# Minibinder variants against SsgA

The target is the sporulation and cell division protein SsgA.

Target sequence: MSVVEQYARAHIVSDAVIPEDAAVPVMLRYDPDADPRSVRVALPGPHEWTVARSLLEQGLRAPTAGGDVRVWPCGRVQAVVEFHSAQGVSVVQFESKALLRFLRRTYMATAPVSH

Starting binder: GKKLEEDRALFRSMLAAWRAMIAAGNATDEEFEAELRKRMEGVTEIEAQYMWLFFLRLFKMAKERRRRQQ

Structure prediction before any mutation:
Amino acid sequence: MSVVEQYARAHIVSDAVIPEDAAVPVMLRYDPDADPRSVRVALPGPHEWTVARSLLEQGLRAPTAGGDVRVWPCGRVQAVVEFHSAQGVSVVQFESKALLRFLRRTYMATAPVSH
Amino acid sequence: GKKLEEDRALFRSMLAAWRAMIAAGNATDEEFEAELRKRMEGVTEIEAQYMWLFFLRLFKMAKERRRRQQ
């Protein structure tokens, strides 16, 4: 099965003043041979989370929590993900379409196709 | 498109309210909720309900973080 990787433009939600057009690249990775039920989400720096694929799907429809992650659909086209750790909470805003496209690609990677 | 811009503008407005009231340092949950209701005037989309709930949660998390720093 094939690895799926996608960079998504995202914005960090914090109490610091950040330029309105600032965006950071977030790596989304799905490796079905390693773990078919989870995706990896890497923020800039050494911060990476494993997120159940089903959690991300459900969270795009309604607020959903699991483990160290909570996903919020915020308006019609945006989603926010809370990433919890010992150091605190990272809050990241994504376009919902970018997350939906990634999820669709992960399901296409598990279709019966010779690899 | 125009819907993307409207959603982004509402999010930024609520974020600005959140930042201002966290900086002030003395707002109650009810006072912050009232401030969010001002941003919701004229907004009829059901989807804005989850955004509003998110910012209420964000406010509570920021207050809890501050409490732990005492």

All structures and binding changes here are computed rather than measured, and reflect how a prediction model judges each variant's interface.

## K3Q and R57G

Q: Would K3Q with R57G hurt how this binder sticks to the target?

A: Yes, it is predicted to hurt badly, so the start remains the running best. Binder Lys3, in a loop, lies against target Arg76. Binder Arg57, in helix 3, touches target Arg70 and Trp72 and forms a salt bridge with Glu82. Glycine removes that side chain and may loosen the helix, but the variant cannot be placed reliably, and neither mutation is tested alone.

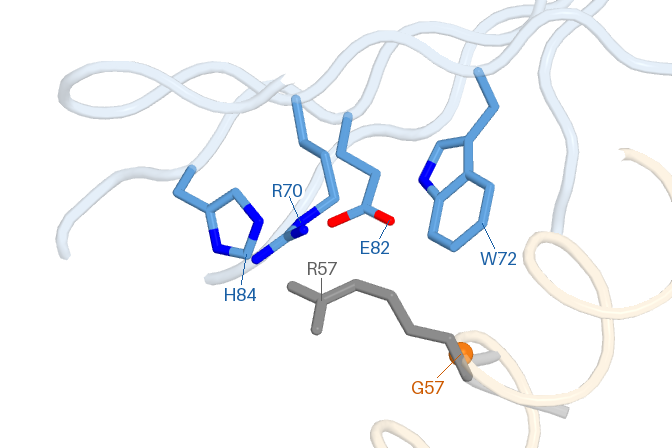
R57G overlaid on the earlier design's pose, with the old side chain gray, the new residue orange and target Arg70, Trp72, Glu82 and His84 blue. Only one of the repeated predictions is pictured each time, with dashes for its possible hydrogen bonds; only those that persist from model to model count as bonds in the text.

## L4M

Q: Could you say whether L4M is a favorable change for binding?

A: Yes, it is predicted to be favorable, and it joins the running best. Leucine and methionine at this helix 1 position both rest on target Val77. The more flexible methionine may fit better, though the unchanged contact does not explain the gain.

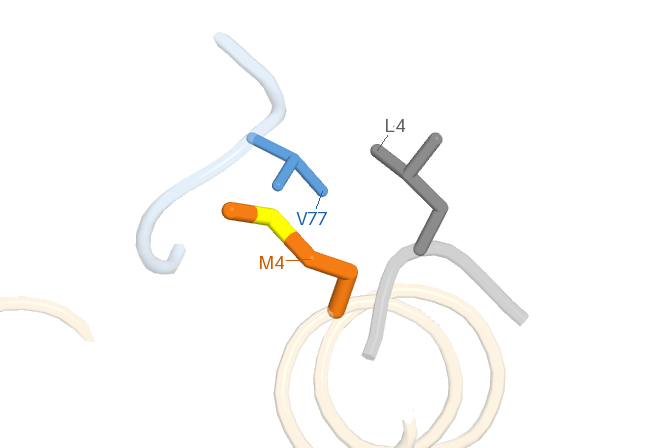
L4M beside target Val77.

## E47R and Y50M

Q: How is binding affected by E47R with Y50M?

A: Negatively, in the prediction, and both are dropped. In helix 3, binder Arg47 keeps the backbone hydrogen bond to target Gly75 and adds contact with Arg76. Binder Tyr50 covers target Ala62, Pro63 and Pro73, whereas methionine reaches only Pro63. Losing an aromatic ring against prolines may be costly, as may bringing two arginines together.

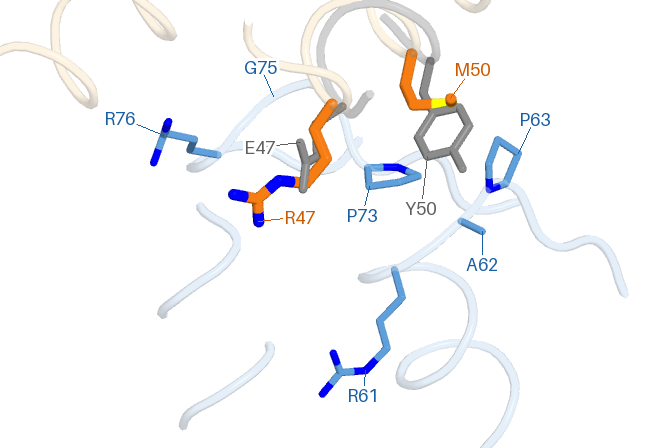
E47R and Y50M with target Ala62, Pro63, Pro73, Gly75 and Arg76.

## F11L and E45R

Q: Would you expect F11L with E45R to destabilize the complex?

A: Yes, the modelled complex is greatly destabilized, so the running best stands. Binder Phe11, in helix 1, sits against target Cys74, Gln78, Val80 and Gln93, and the smaller leucine retains only Gln93. In a binder loop, E45R turns a salt bridge with target Arg76 into a meeting of positive charges. Either change could contribute.

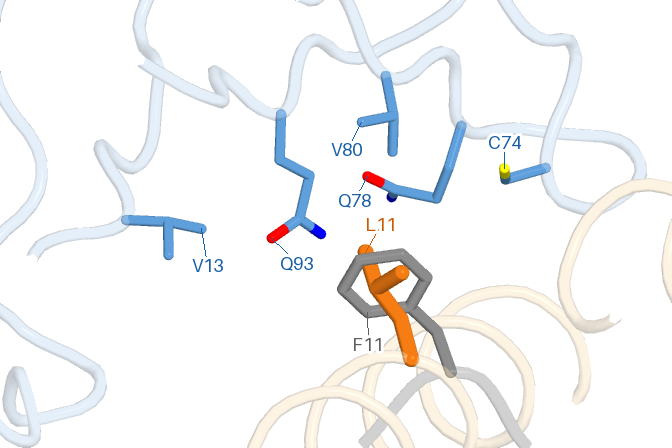
F11L among target Cys74, Gln78, Val80 and Gln93.

## F11W and R19D

Q: Does F11W with R19D weaken binding?

A: Yes, it is predicted to, and neither is kept. Binder Trp11 preserves the phenylalanine's contacts and also reaches target Val13. Further along helix 1, R19D gives up a hydrogen bond to the backbone of target Ser14 and puts a negative charge near target Glu20. That may outweigh the added contact, or tryptophan may itself be too bulky.

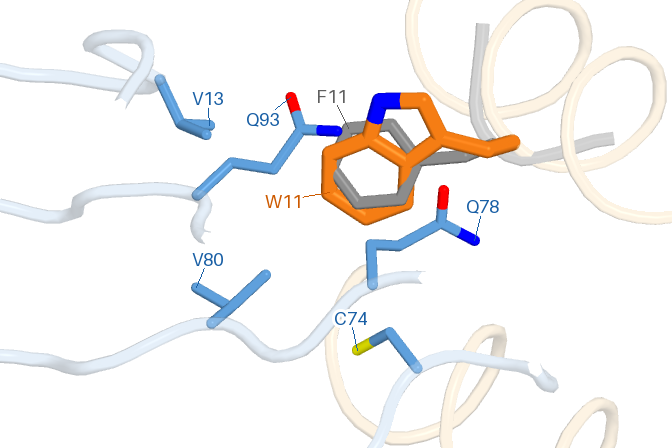
F11W among target Val13, Cys74, Gln78, Val80 and Gln93.

## Y50H and M51R

Q: Does Y50H with M51R strengthen the binder's hold on the target?

A: No, predicted binding gets far weaker, and the pair is set aside. In the running best, binder Tyr50 covers the target's prolines and binder Met51 touches target Cys74. A smaller polar ring and a charged side chain plausibly suit these largely nonpolar surfaces poorly, but the variant's placement is too uncertain to describe new contacts.

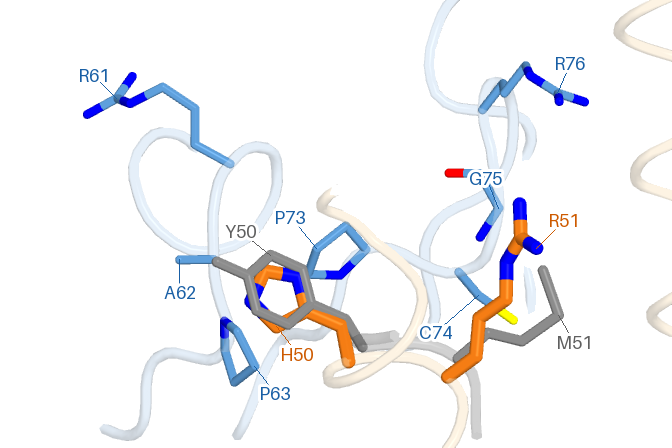
Y50H and M51R with target Ala62, Pro63, Pro73 and Cys74.

## F11M and L58F

Q: Would F11M with L58F hurt how the binder sticks?

A: Yes, it is expected to hurt, so neither carries forward. Binder Met11 only grazes the patch that phenylalanine fills, while Phe58 in helix 3 makes firmer contact with target Val13 than leucine does. Among other shifts, binder Arg8 loses its salt bridge to target Glu95, and binder Glu6 gains one to target Arg76. The gains apparently fail to offset the losses.

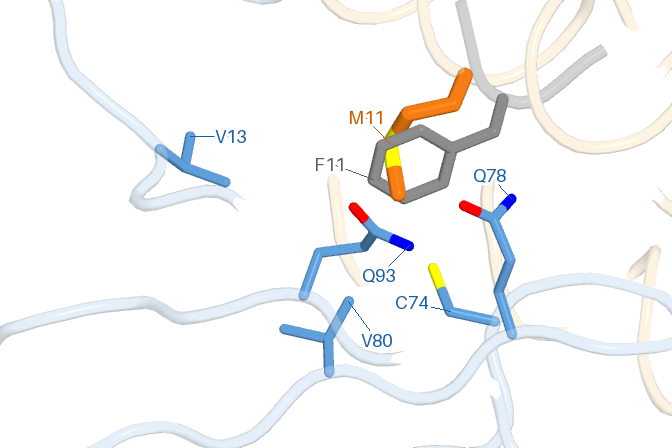
F11M facing target Val13, Cys74, Gln78, Val80 and Gln93.

## F11Q

Q: Is F11Q a favorable change for binding the target?

A: No, it is computed to be highly unfavorable and is dropped. Binder Gln11 hydrogen-bonds to target Gln93 but loses the ring's packing, and the surrounding contacts shift as in the previous variant. This single mutation isolates position 11, suggesting that a hydrogen bond cannot replace a broad hydrophobic face here.

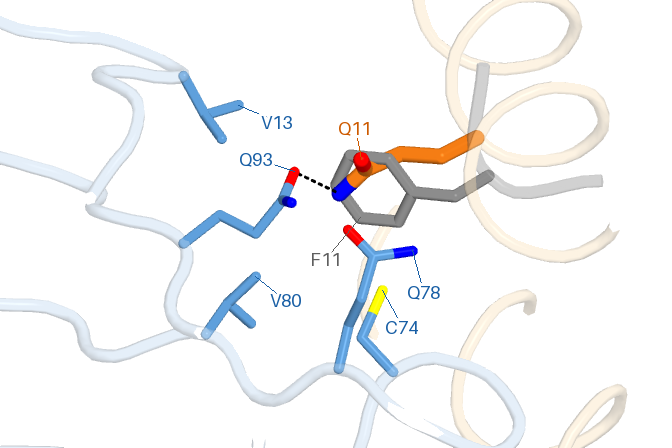
F11Q facing target Cys74, Gln78, Val80 and Gln93.

## K2L and M4D

Q: How is binding affected by K2L with M4D?

A: Positively, according to the prediction, and this variant becomes the running best. Binder Asp4 keeps the contact with target Val77 and adds a salt bridge to Arg76. Binder loop position 2 has no lasting contact before or after. Charge pairing is therefore the likelier explanation, although K2L may contribute.

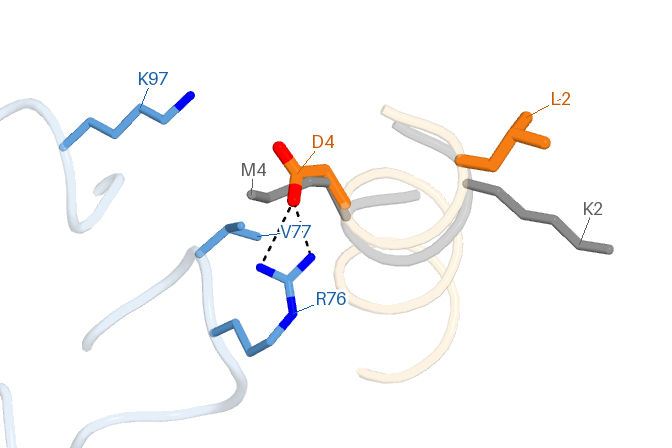
M4D and K2L with target Arg76, Val77 and Lys97.

## Y50E

Q: Would you expect Y50E to destabilize the complex?

A: Yes, the complex is predicted to be less stable, so tyrosine stays. Binder Glu50 still touches target Pro63 and Pro73 but loses Ala62. A charged carboxylate is probably a poor substitute for a flat aromatic ring on this nonpolar surface.

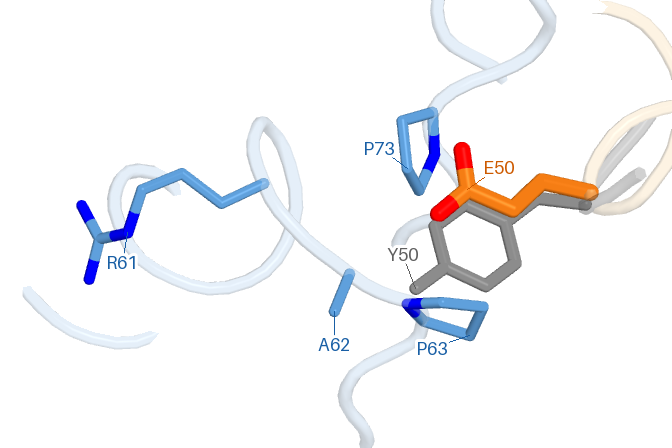
Y50E beside target Arg61, Ala62, Pro63 and Pro73.

## R65V

Q: Does R65V weaken binding?

A: No, predicted binding looks unaffected, and the running best is unchanged. Binder Arg65, in helix 3, only brushes target Asp15, and valine makes no stable contact. Binder Arg66 picks up a salt bridge to that aspartate, which may cover any small loss.

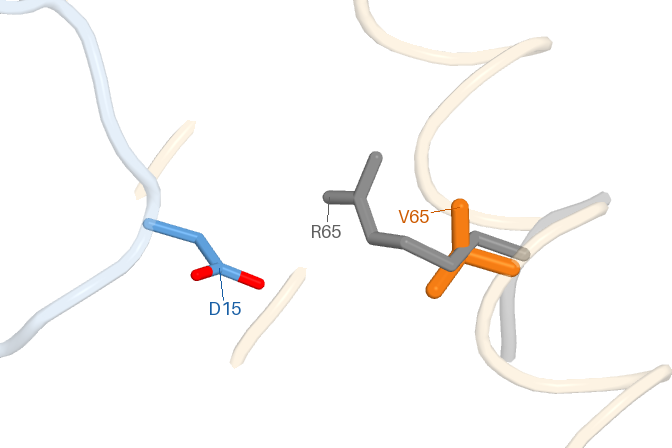
R65V with target Asp15.

## D7S and R65H

Q: Does D7S with R65H strengthen the binder's hold?

A: No, computed binding stays roughly where it is, and neither is adopted. Binder Asp7, in helix 1, lies along target Gly75, Arg76 and Val77 and hydrogen-bonds to the Arg76 backbone. Serine merely skims this loop, and binder His65 loses the faint contact with target Asp15. The contacts do not explain why so little changes.

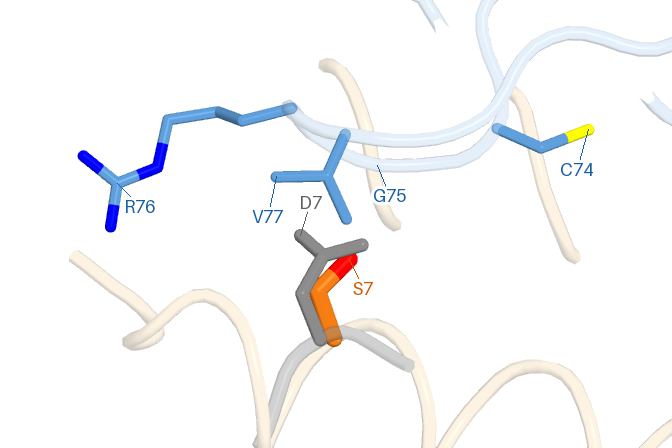
D7S beside target Cys74, Gly75, Arg76 and Val77.

## K3S and A62T

Q: Would K3S with A62T hurt how the binder sticks?

A: No, it is actually predicted to help, and both enter the running best. Binder position 3 stays in light contact with target Arg76, but serine removes a potentially repulsive charge. In helix 3, binder Thr62 reaches target Asp15, which alanine does not. Binder Trp18 also gains contact with target Val13, and binder Arg66 pairs with target Asp15. Either mutation could be responsible.

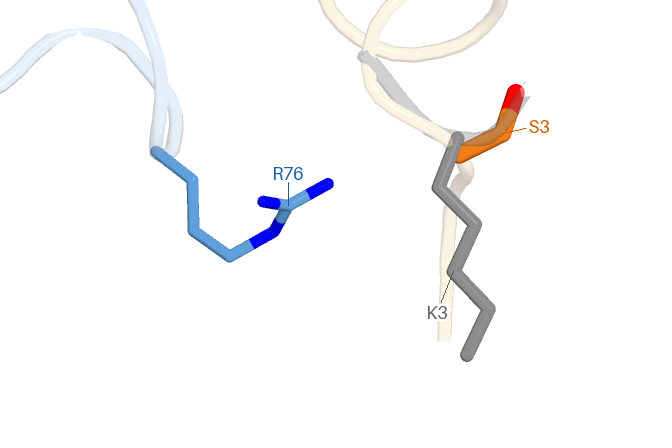
K3S near target Arg76.

## E47M and R57D

Q: Could you say whether E47M with R57D favors binding?

A: The prediction is neutral, so the running best stands. Binder Met47 retains the backbone hydrogen bond to target Gly75, which needs no particular side chain, and adds contact with Pro73. Binder Asp57 stays on target Trp72 and switches its salt bridge from target Glu82 to Arg70. With both charges nearby, attraction and repulsion may simply trade places.

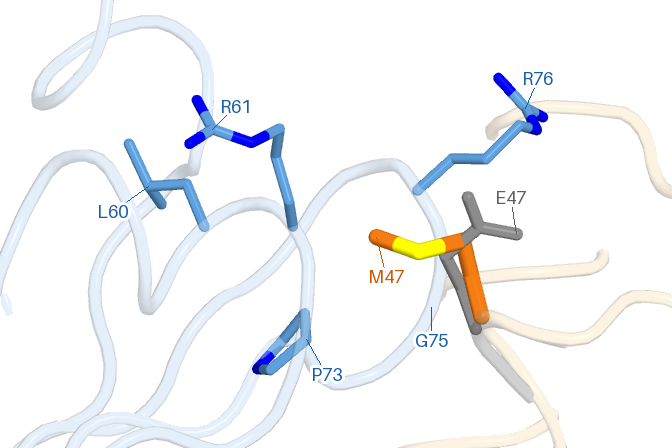
E47M with target Pro73, Gly75 and Arg76.

## A17L and R57H

Q: How is binding affected by A17L with R57H?

A: Hardly at all, as modelled, and neither is kept. Binder position 17, in helix 1, makes no lasting contact either way. Binder His57 rests on target Trp72 and replaces the salt bridge to Glu82 with a hydrogen bond, which appears to be an adequate substitute.

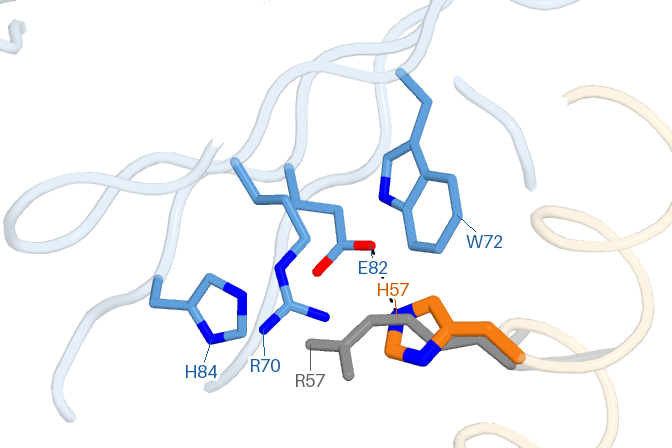
R57H with target Arg70, Trp72, Glu82 and His84.

## F11S and W18R

Q: Would you expect F11S with W18R to destabilize the complex?

A: Yes, severe destabilization is predicted, and both are dropped. Binder Ser11 touches only target Cys74, hydrogen-bonding to its backbone. Binder Trp18, in helix 1, covers target Val13, Ser14 and Asp15, whereas arginine ends up by target Arg70, Trp72 and Glu82 as the binder docks differently. Removing both aromatic rings probably unseats the helix.

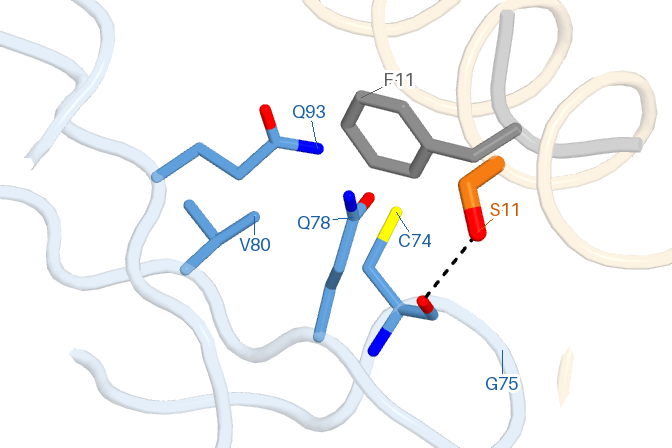
F11S with target Cys74, Gly75, Gln78, Val80 and Gln93.

## The overall best design

The best variant carries K2L, K3S, L4D (by way of L4M) and A62T, and its predicted binding is far better than the start's.

Final sequence: GLSDEEDRALFRSMLAAWRAMIAAGNATDEEFEAELRKRMEGVTEIEAQYMWLFFLRLFKMTKERRRRQQ

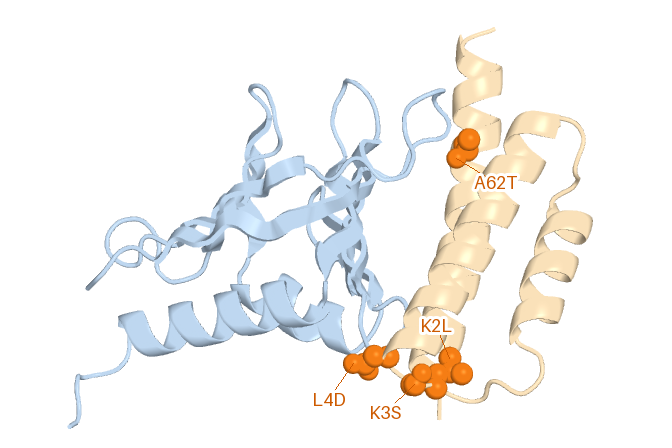
The final complex, with the target pale blue, the binder pale orange and side chains that differ from the start as orange spheres.

## What SsgA wants from a binder

The predictions favor an aromatic core. Binder Phe11 on target Cys74, Gln78, Val80 and Gln93, and binder Tyr50 on target Ala62, Pro63 and Pro73, have the clearest support. Binder Trp18, Met51 and Phe54 add hydrophobic packing, although the first two change only alongside other mutations and Phe54 is never varied.

Around this core, the favored binder offers acidic Asp4 and neutral Ser3 near target Arg76, and Thr62 with nearby arginines at target Asp15. Binder position 47 bonds through its backbone, and position 65 tolerates substitution. Position 57 appears to accept different charges while a side chain still reaches target Trp72.

The predictions argue against smaller or more polar replacements for binder Phe11 and Tyr50. On the less certain evidence of paired mutations, they also disfavor tryptophan at binder position 11, aspartate at 19, glycine at 57, and new arginines at 18, 45, 47 or 51.